# Shaping a nanobody against bacterial acylphosphatase

The target, bacterial acylphosphatase: MPAKKILYSGRVQGVGFRYSTKQIASGFEVTGSVKNLPDGRVELLACAQDAEELEAFLAAIDESSLGSLIKERETTAVTPPAGMRGFVIER

The starting nanobody, numbered sequentially along its chain: QLQLVESGGGLVQAGGSMRLSCAASRNIRIHLMGWHRQAPGKQRELVAKIGYRKADYADSVKGRFTISRDNTKNTVYLQMNSLKVEDTAVYYCAAQLTPELPPYWGQGTQVTVSS

Backbone model:
């Protein structure tokens, strides 16, 4: 199961980024989490059954109103965390 | 910028079937797509929606209607079977990138189910 961790930089905290990301996720069969990091970035962890759906979800974030708030993206392929259910906001 | 054009509506007898199409003017691969309907004197209501592949239906149409999409043609379909007189309405296609943003709407196609 393909999974990625994305670190978003820019005007991404305090702007509803996590909430909007979760709303976008509701249109995809993705599991994972989104949280604010202490360094001002947002961490997205996303997992899907196939790479095409995962990439479509990430593209939806970029093409949404959130896209103009993102200045940089750091993307890493990861192993899916055990026990992940649904798509949640973490604090 | 996104334009949606519905087609396939018309007159059909109760118990019949009809297929609606919604052609989009640009790529809709990442949009939440939906069909809504509005009967005379009533509020517009959601009929069916489809994300990347997951579909959801209003209770009144479950088992009778099927939403599908063909992203290579930028088109969404609504297959309507076992039609009832109460299904009579103008059917609208909607496209939405996020639930918080206003959807793009088509102009609608009339479906009339006669007894």
């Amino acid at each position: 199961m393909p999974a990625k961790k994305i670190l978003y930089s820019g005007r991404v905290q305090g702007v509803g980024f996590r909430y909007s990301t979760k709303q976008i996720a509701s249109g995809f069969e993705v599991t994972g989490s989104v949280k604010n990091l202490p360094d001002g970035r947002v961490e997205l962890l996303a997992c899907a059954q196939d790479a095409e759906e995962l990439e479509a979800f990430l593209a939806a974030i970029d093409e949404s109103s959130l896209g103009s708030l993102i200045k940089e993206r750091e993307t890493t392929a990861v192993t899916p965390p055990a026990g992940m259910r649904g798509f949640v906001i973490e604090r | 910028q996104l334009q949606l054009v519905e087609s396939g509506g018309g007159l059909v007898q109760a118990g019949g079937s009809m297929r609606l199409s919604c052609a989009a003017s640009r790529n809709i691969r990442i949009h939440l797509m939906g069909w809504h309907r509005q009967a005379p004197g009533k509020q517009r209501e959601l009929v069916a929606k489809i994300g990347y592949r997951k579909a959801d239906y209003a209770d009144s149409v479950k088992g009778r209607f099927t939403i599908s999409r063909d992203n290579t043609k930028n088109t969404v379909y609504l297959q309507m079977n076992s039609l009832k007189v109460e299904d009579t309405a103008v059917y609208y296609c909607a496209a939405q990138l996020t639930p918080e943003l206003p959807p793009y709407w088509g102009q609608g196609t009339q479906v009339t189910v006669s007894s």

Every structure and every verdict on binding here is a prediction from a modeled interface, not a measurement.

## CDR3 and the target's helices

The binder's Pro99 rests against target Gln23, so does glutamine in place of Pro99 weaken binding? Yes, predicted binding falls sharply. No reliable bound arrangement emerges, perhaps because proline's rigid ring helps shape the loop. The starting sequence remains the working design.

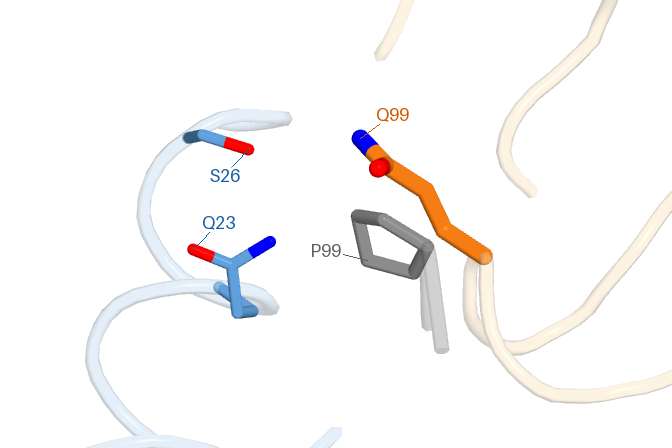
Glutamine (orange) in place of Pro99 (gray), with target Gln23 and Ser26 in blue. Only one of the repeated predictions is pictured each time, with dashes for its possible hydrogen bonds; only those that persist from model to model count as bonds in the text.

Is binding impaired by leucine in place of Glu100, which only grazes target Ser20? No, it is predicted to be preserved. Leucine settles against Ser20, but binder Thr98 loses contact with target Ile24, possibly offsetting the gain. The substitution is not kept.

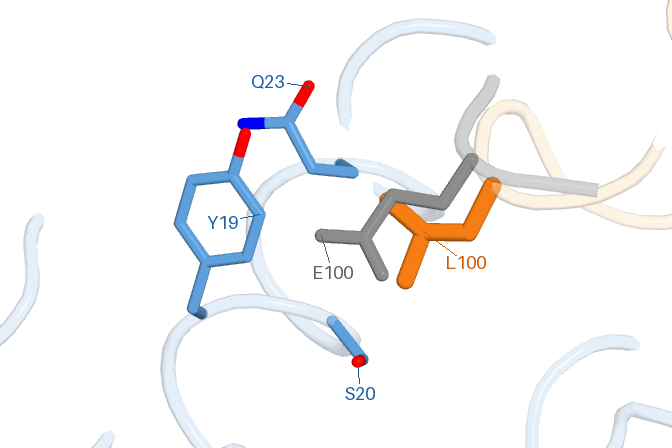
Leucine in place of Glu100, with target Tyr19, Ser20 and Gln23.

The binder's Leu97 lies against target Glu63 and Ser64. Would a variant with aspartate in place of Leu97 be preferred? No, the working design is expected to bind far better. The variant cannot be placed with confidence, and repulsion between aspartate and Glu63 is a plausible cause.

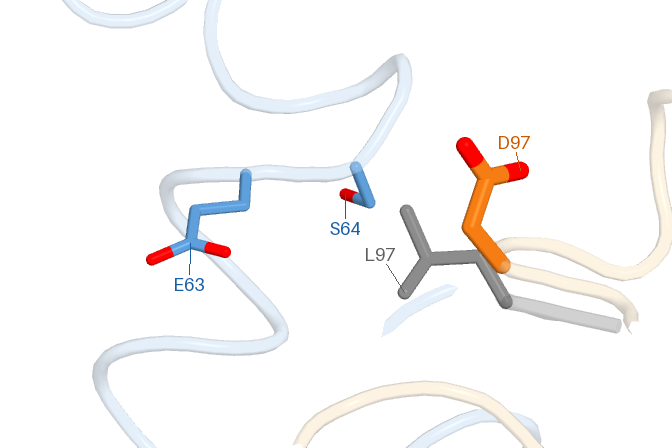
Aspartate in place of Leu97, with target Glu63 and Ser64.

## CDR1, CDR2 and the surface around target Ala56

Does phenylalanine in place of Arg29, which brushes target Ala56 and Ala59, weaken binding? Yes, in the prediction it does, and arginine stays. How the variant sits is uncertain, but a positive charge may suit this acidic neighborhood better than an aromatic ring.

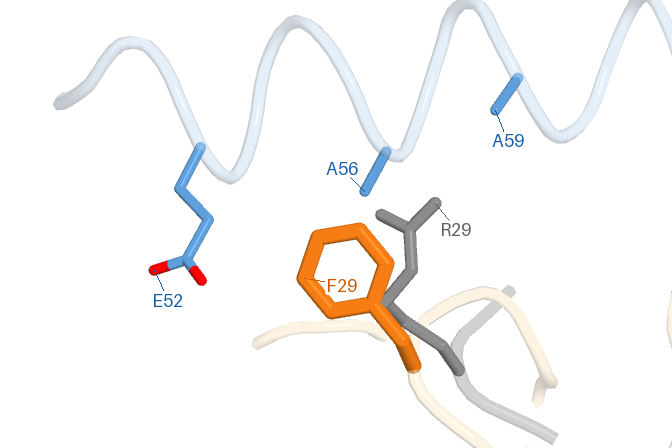
Phenylalanine in place of Arg29, with target Glu52, Ala56 and Ala59.

The binder's His31 has no consistent partner, while its Tyr52 forms a backbone-to-backbone hydrogen bond with target Gly27 and nestles against Phe28, Glu52, Glu53 and Ala56. Is binding impaired by arginine in place of His31 together with phenylalanine in place of Tyr52? Yes, modeled binding is impaired, and the pair is dropped. No convincing complex forms, and this step cannot separate the two effects.

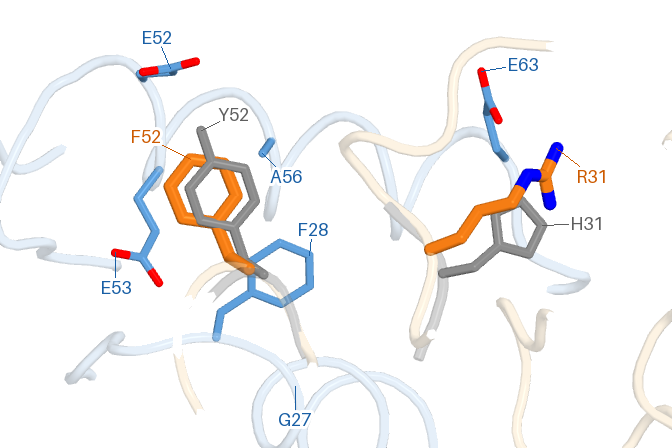
Phenylalanine in place of Tyr52 and arginine in place of His31, with target Gly27, Phe28, Glu52, Glu53, Ala56 and Glu63.

The binder's Arg53 forms salt bridges with target Asp50 and Glu53. Would glutamate in place of Arg53 be preferred for engaging the target? No, the working design is predicted to bind far better. The variant finds no dependable position, probably because a negative charge now faces two others.

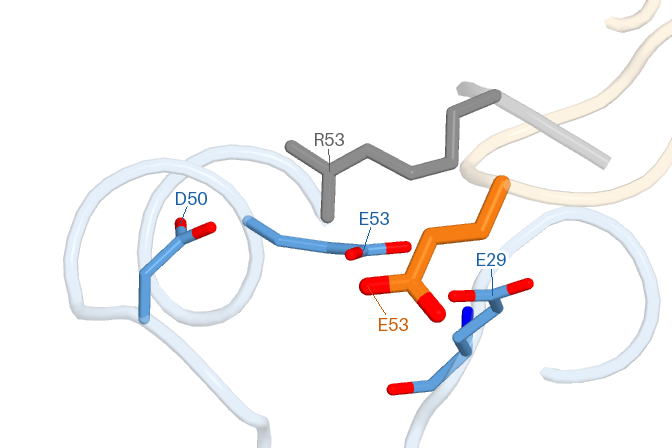
Glutamate in place of Arg53, overlaid on the earlier design's pose, with target Glu29, Asp50 and Glu53.

## The flanks of the CDR3 contact

Does phenylalanine in place of Glu100, at the edge of target Ser20, weaken binding? No, computed binding looks unaffected, and glutamate stays. The ring leans on Ser20 as leucine did, suggesting that extra hydrophobic contact there earns little.

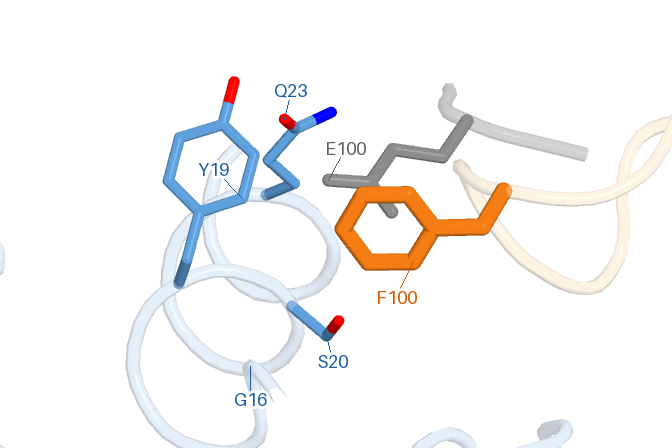
Phenylalanine in place of Glu100, with target Gly16, Tyr19, Ser20 and Gln23.

Is binding impaired by asparagine in place of Leu97, the residue against target Glu63 and Ser64? Yes, it is predicted to suffer, so leucine remains. The variant's placement is unresolved. Asparagine is neutral and costs less than aspartate, which suggests that both charge and the loss of leucine's nonpolar bulk matter.

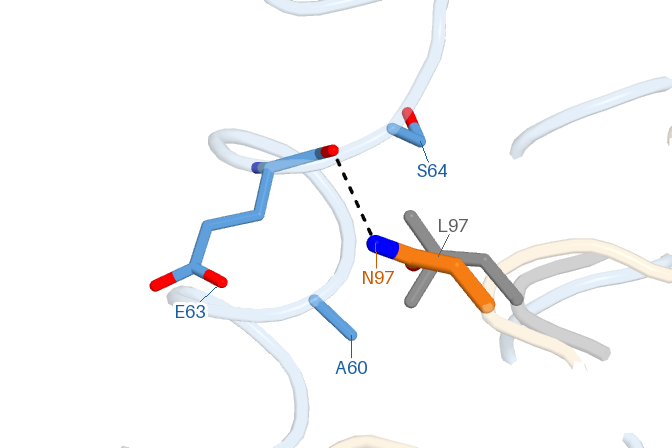
Asparagine in place of Leu97, with target Ala60, Glu63 and Ser64.

## The loops around target Gln23 to Phe28

The binder's Tyr52 bonds to target Gly27 and lies against Phe28, Glu52, Glu53 and Ala56, while its Glu100 skims target Ser20. Would a variant with phenylalanine in place of Tyr52 and aspartate in place of Glu100 be preferred? Yes, it is predicted to bind better and becomes the working design. Phe52 keeps the same contacts, so the hydroxyl seems dispensable, and Asp100 only grazes target Ser20 and Ser65. These contacts do not explain the gain, and neither substitution can be credited alone.

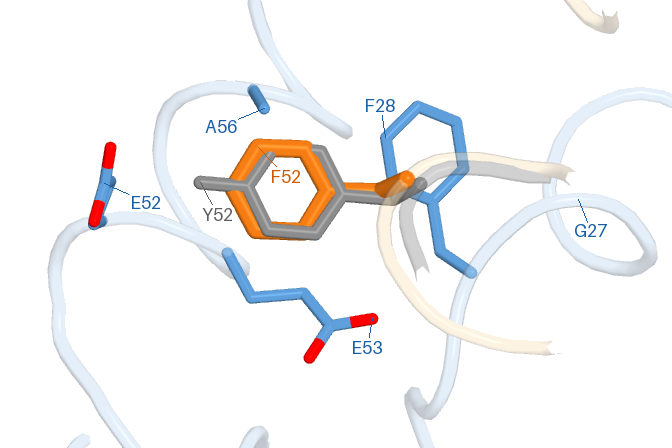
Phenylalanine in place of Tyr52, with target Gly27, Phe28, Glu52, Glu53 and Ala56.

The binder's Phe52 now occupies the site by target Gly27 and Phe28, and its Thr98 touches target Ile24 and Ser64. Does leucine in place of Phe52, with asparagine in place of Thr98, weaken binding? Yes, the predicted loss is large, and neither is kept. No trustworthy complex emerges. Losing the flat ring, adding polarity beside Ile24, or both could be responsible.

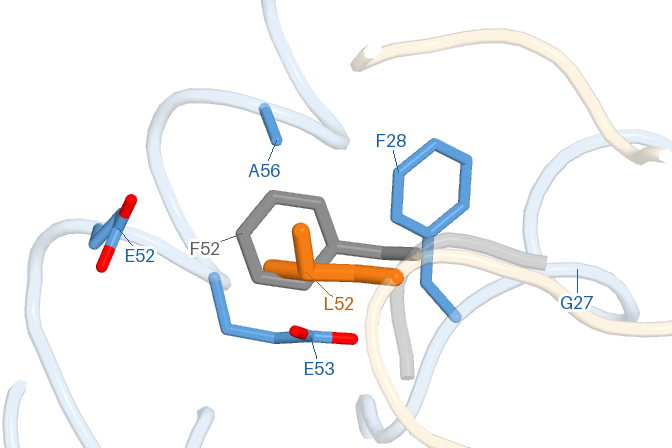
Leucine in place of Phe52, with target Gly27, Phe28, Glu52, Glu53 and Ala56.

Is binding impaired by asparagine in place of Asp100, which lightly contacts target Ser20 and Ser65? No, modeled binding holds steady, and aspartate stays. Asparagine just reaches target Tyr19, and a negative charge appears unnecessary here.

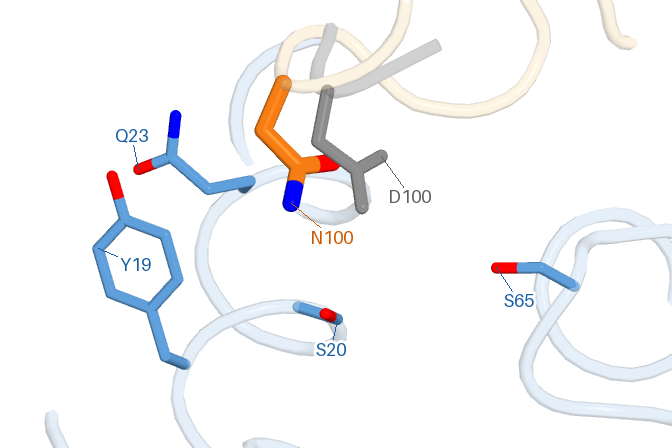
Asparagine in place of Asp100, with target Tyr19, Ser20, Gln23 and Ser65.

The binder's Gly51 scarcely meets target Gly27, and its Thr98 sits against target Ile24 and Ser64. Would leucine in place of both Gly51 and Thr98 be preferred? No, the working design is expected to bind far better. The variant has no clear docking position, and crowding at either site is a possible reason.

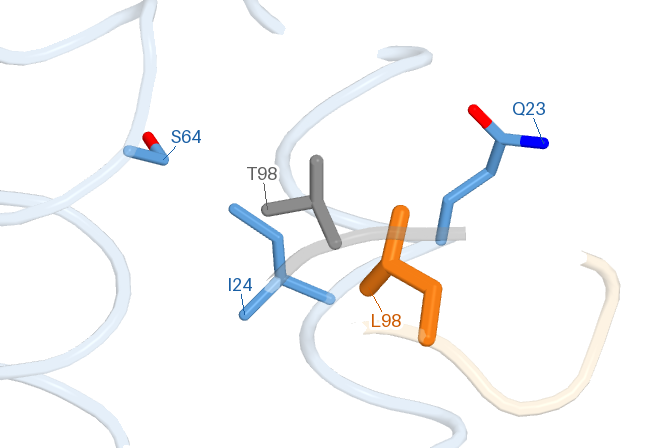
Leucine in place of Thr98, with target Gln23, Ile24 and Ser64.

Does isoleucine in place of Leu32, which has no lasting target contact, weaken binding? No, predicted binding is about the same, and the working design is unchanged. Isoleucine reaches target Gly27, but that contact apparently adds little in this design.

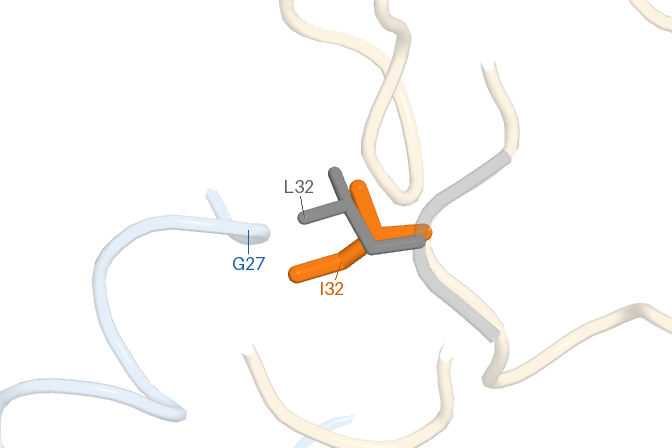
Isoleucine in place of Leu32, with target Gly27.

Is binding impaired by serine in place of Pro99, whose ring meets target Gln23? Yes, computed binding drops, and proline is retained. Serine only brushes Gln23 and Ser26 of the target, while binder Leu97 loses target Glu63 and binder Thr98 loses target Ser64. These neighboring losses support the idea that proline braces the loop.

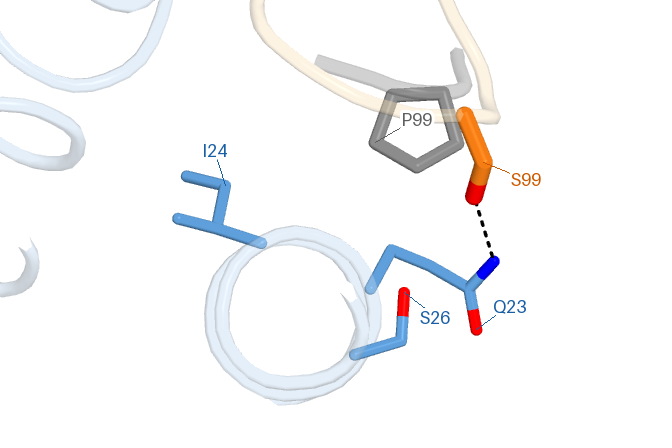
Serine in place of Pro99, with target Gln23, Ile24 and Ser26.

Would alanine in place of Thr98, which contacts target Ile24 and Ser64, be preferred over the working design? Yes, the variant is predicted to bind better and is carried forward. Alanine keeps Ile24 and trades Ser64 for target Gln23. A small nonpolar side chain probably fits more snugly against this helix.

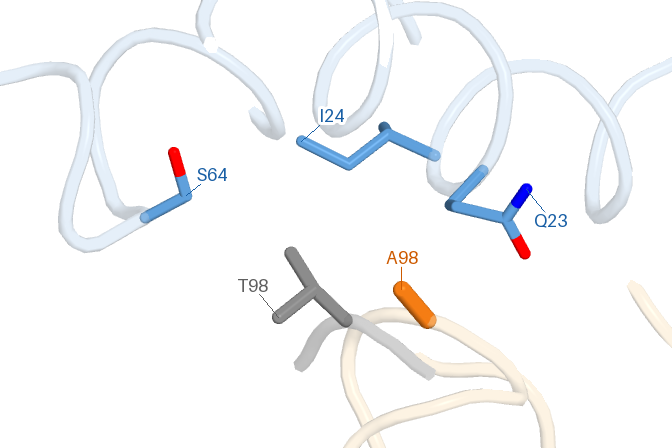
Alanine in place of Thr98, with target Gln23, Ile24 and Ser64.

The binder's Gly51 grazes target Gly27, while its Phe52 bonds to that residue's backbone and rests on target Phe28, Glu52, Glu53 and Ala56. Does asparagine in place of Gly51, with tyrosine in place of Phe52, weaken binding? Yes, severely in the prediction, and both are discarded. No credible arrangement is found. Since the starting design accommodates tyrosine, suspicion falls on losing glycine's small size or flexibility, though this step does not isolate it.

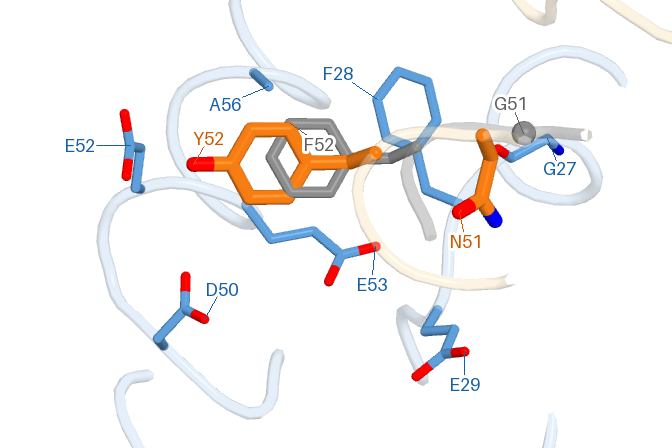
Tyrosine in place of Phe52 and asparagine in place of Gly51, with target Gly27, Phe28, Glu29, Asp50, Glu52, Glu53 and Ala56.

## Contacts at target Ser64 and Gly27

Is binding impaired by histidine in place of Leu97, which now rests on target Ser64? Yes, predicted binding is weaker, so leucine stays. Histidine presses against target Glu63 and hydrogen-bonds to both its backbone and its side chain. Those bonds may not repay the cost of pulling polar groups away from water.

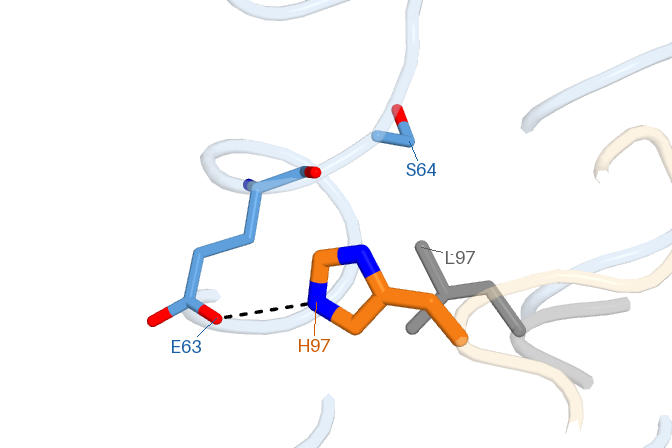
Histidine in place of Leu97, with target Glu63 and Ser64.

The binder's Leu32 still lacks a regular partner on the target. With Ala98 present, would isoleucine in place of Leu32 be preferred? Yes, the variant is predicted to bind better and becomes the working design. Isoleucine again meets target Gly27, so that contact alone does not explain the different outcome. Ala98, the only change since the earlier attempt, may subtly alter how the binder sits.

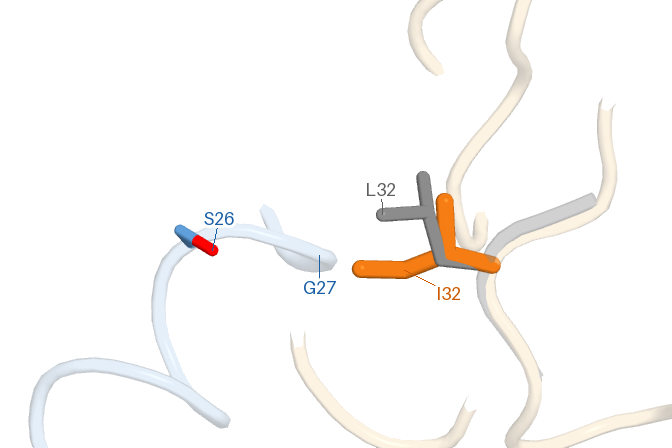
Isoleucine in place of Leu32, with target Ser26 and Gly27.

## The whole interface

The best design overall carries Ile32, Phe52, Ala98 and Asp100. It is predicted to bind far better than the start, with moderate confidence in the modeled interface.

Its sequence: QLQLVESGGGLVQAGGSMRLSCAASRNIRIHIMGWHRQAPGKQRELVAKIGFRKADYADSVKGRFTISRDNTKNTVYLQMNSLKVEDTAVYYCAAQLAPDLPPYWGQGTQVTVSS

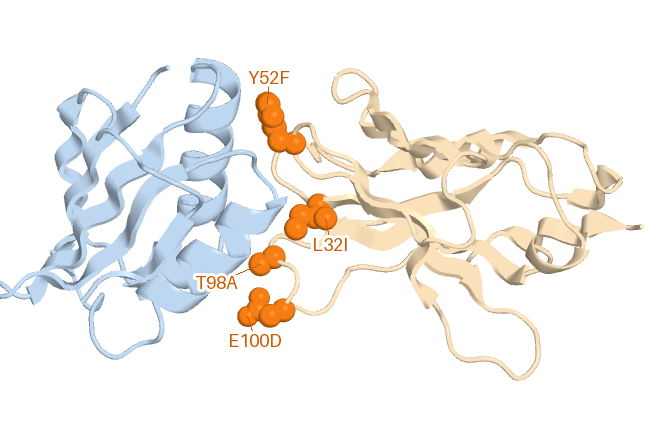
The final complex, with the target pale blue, the binder pale orange and side chains that differ from the start as orange spheres.

The predictions favor a binder that pairs charge with close nonpolar packing. In CDR2, that means a positive Arg53 facing target Asp50 and Glu53, and an aromatic residue at 52 that covers target Phe28, Glu52, Glu53 and Ala56 while its backbone bonds to Gly27. In CDR1, they favor arginine over phenylalanine at 29, and isoleucine at 32 when Ala98 is present. Binder Ile30, never varied, lies along target Ala56, Ala59, Ala60 and Glu63.

In CDR3, they favor nonpolar leucine at 97, small alanine at 98 and rigid proline at 99, together covering target Ser64, Ile24 and Gln23. Position 100 tolerates varied chemistry, although its aspartate ends up against target Gln23.

They argue against a negative charge at binder position 53, polar or acidic residues at 97, and replacing Pro99 with a flexible polar residue. Larger side chains at 51 and 98 and loss of the ring at 52 also look risky, though that evidence comes only from paired substitutions.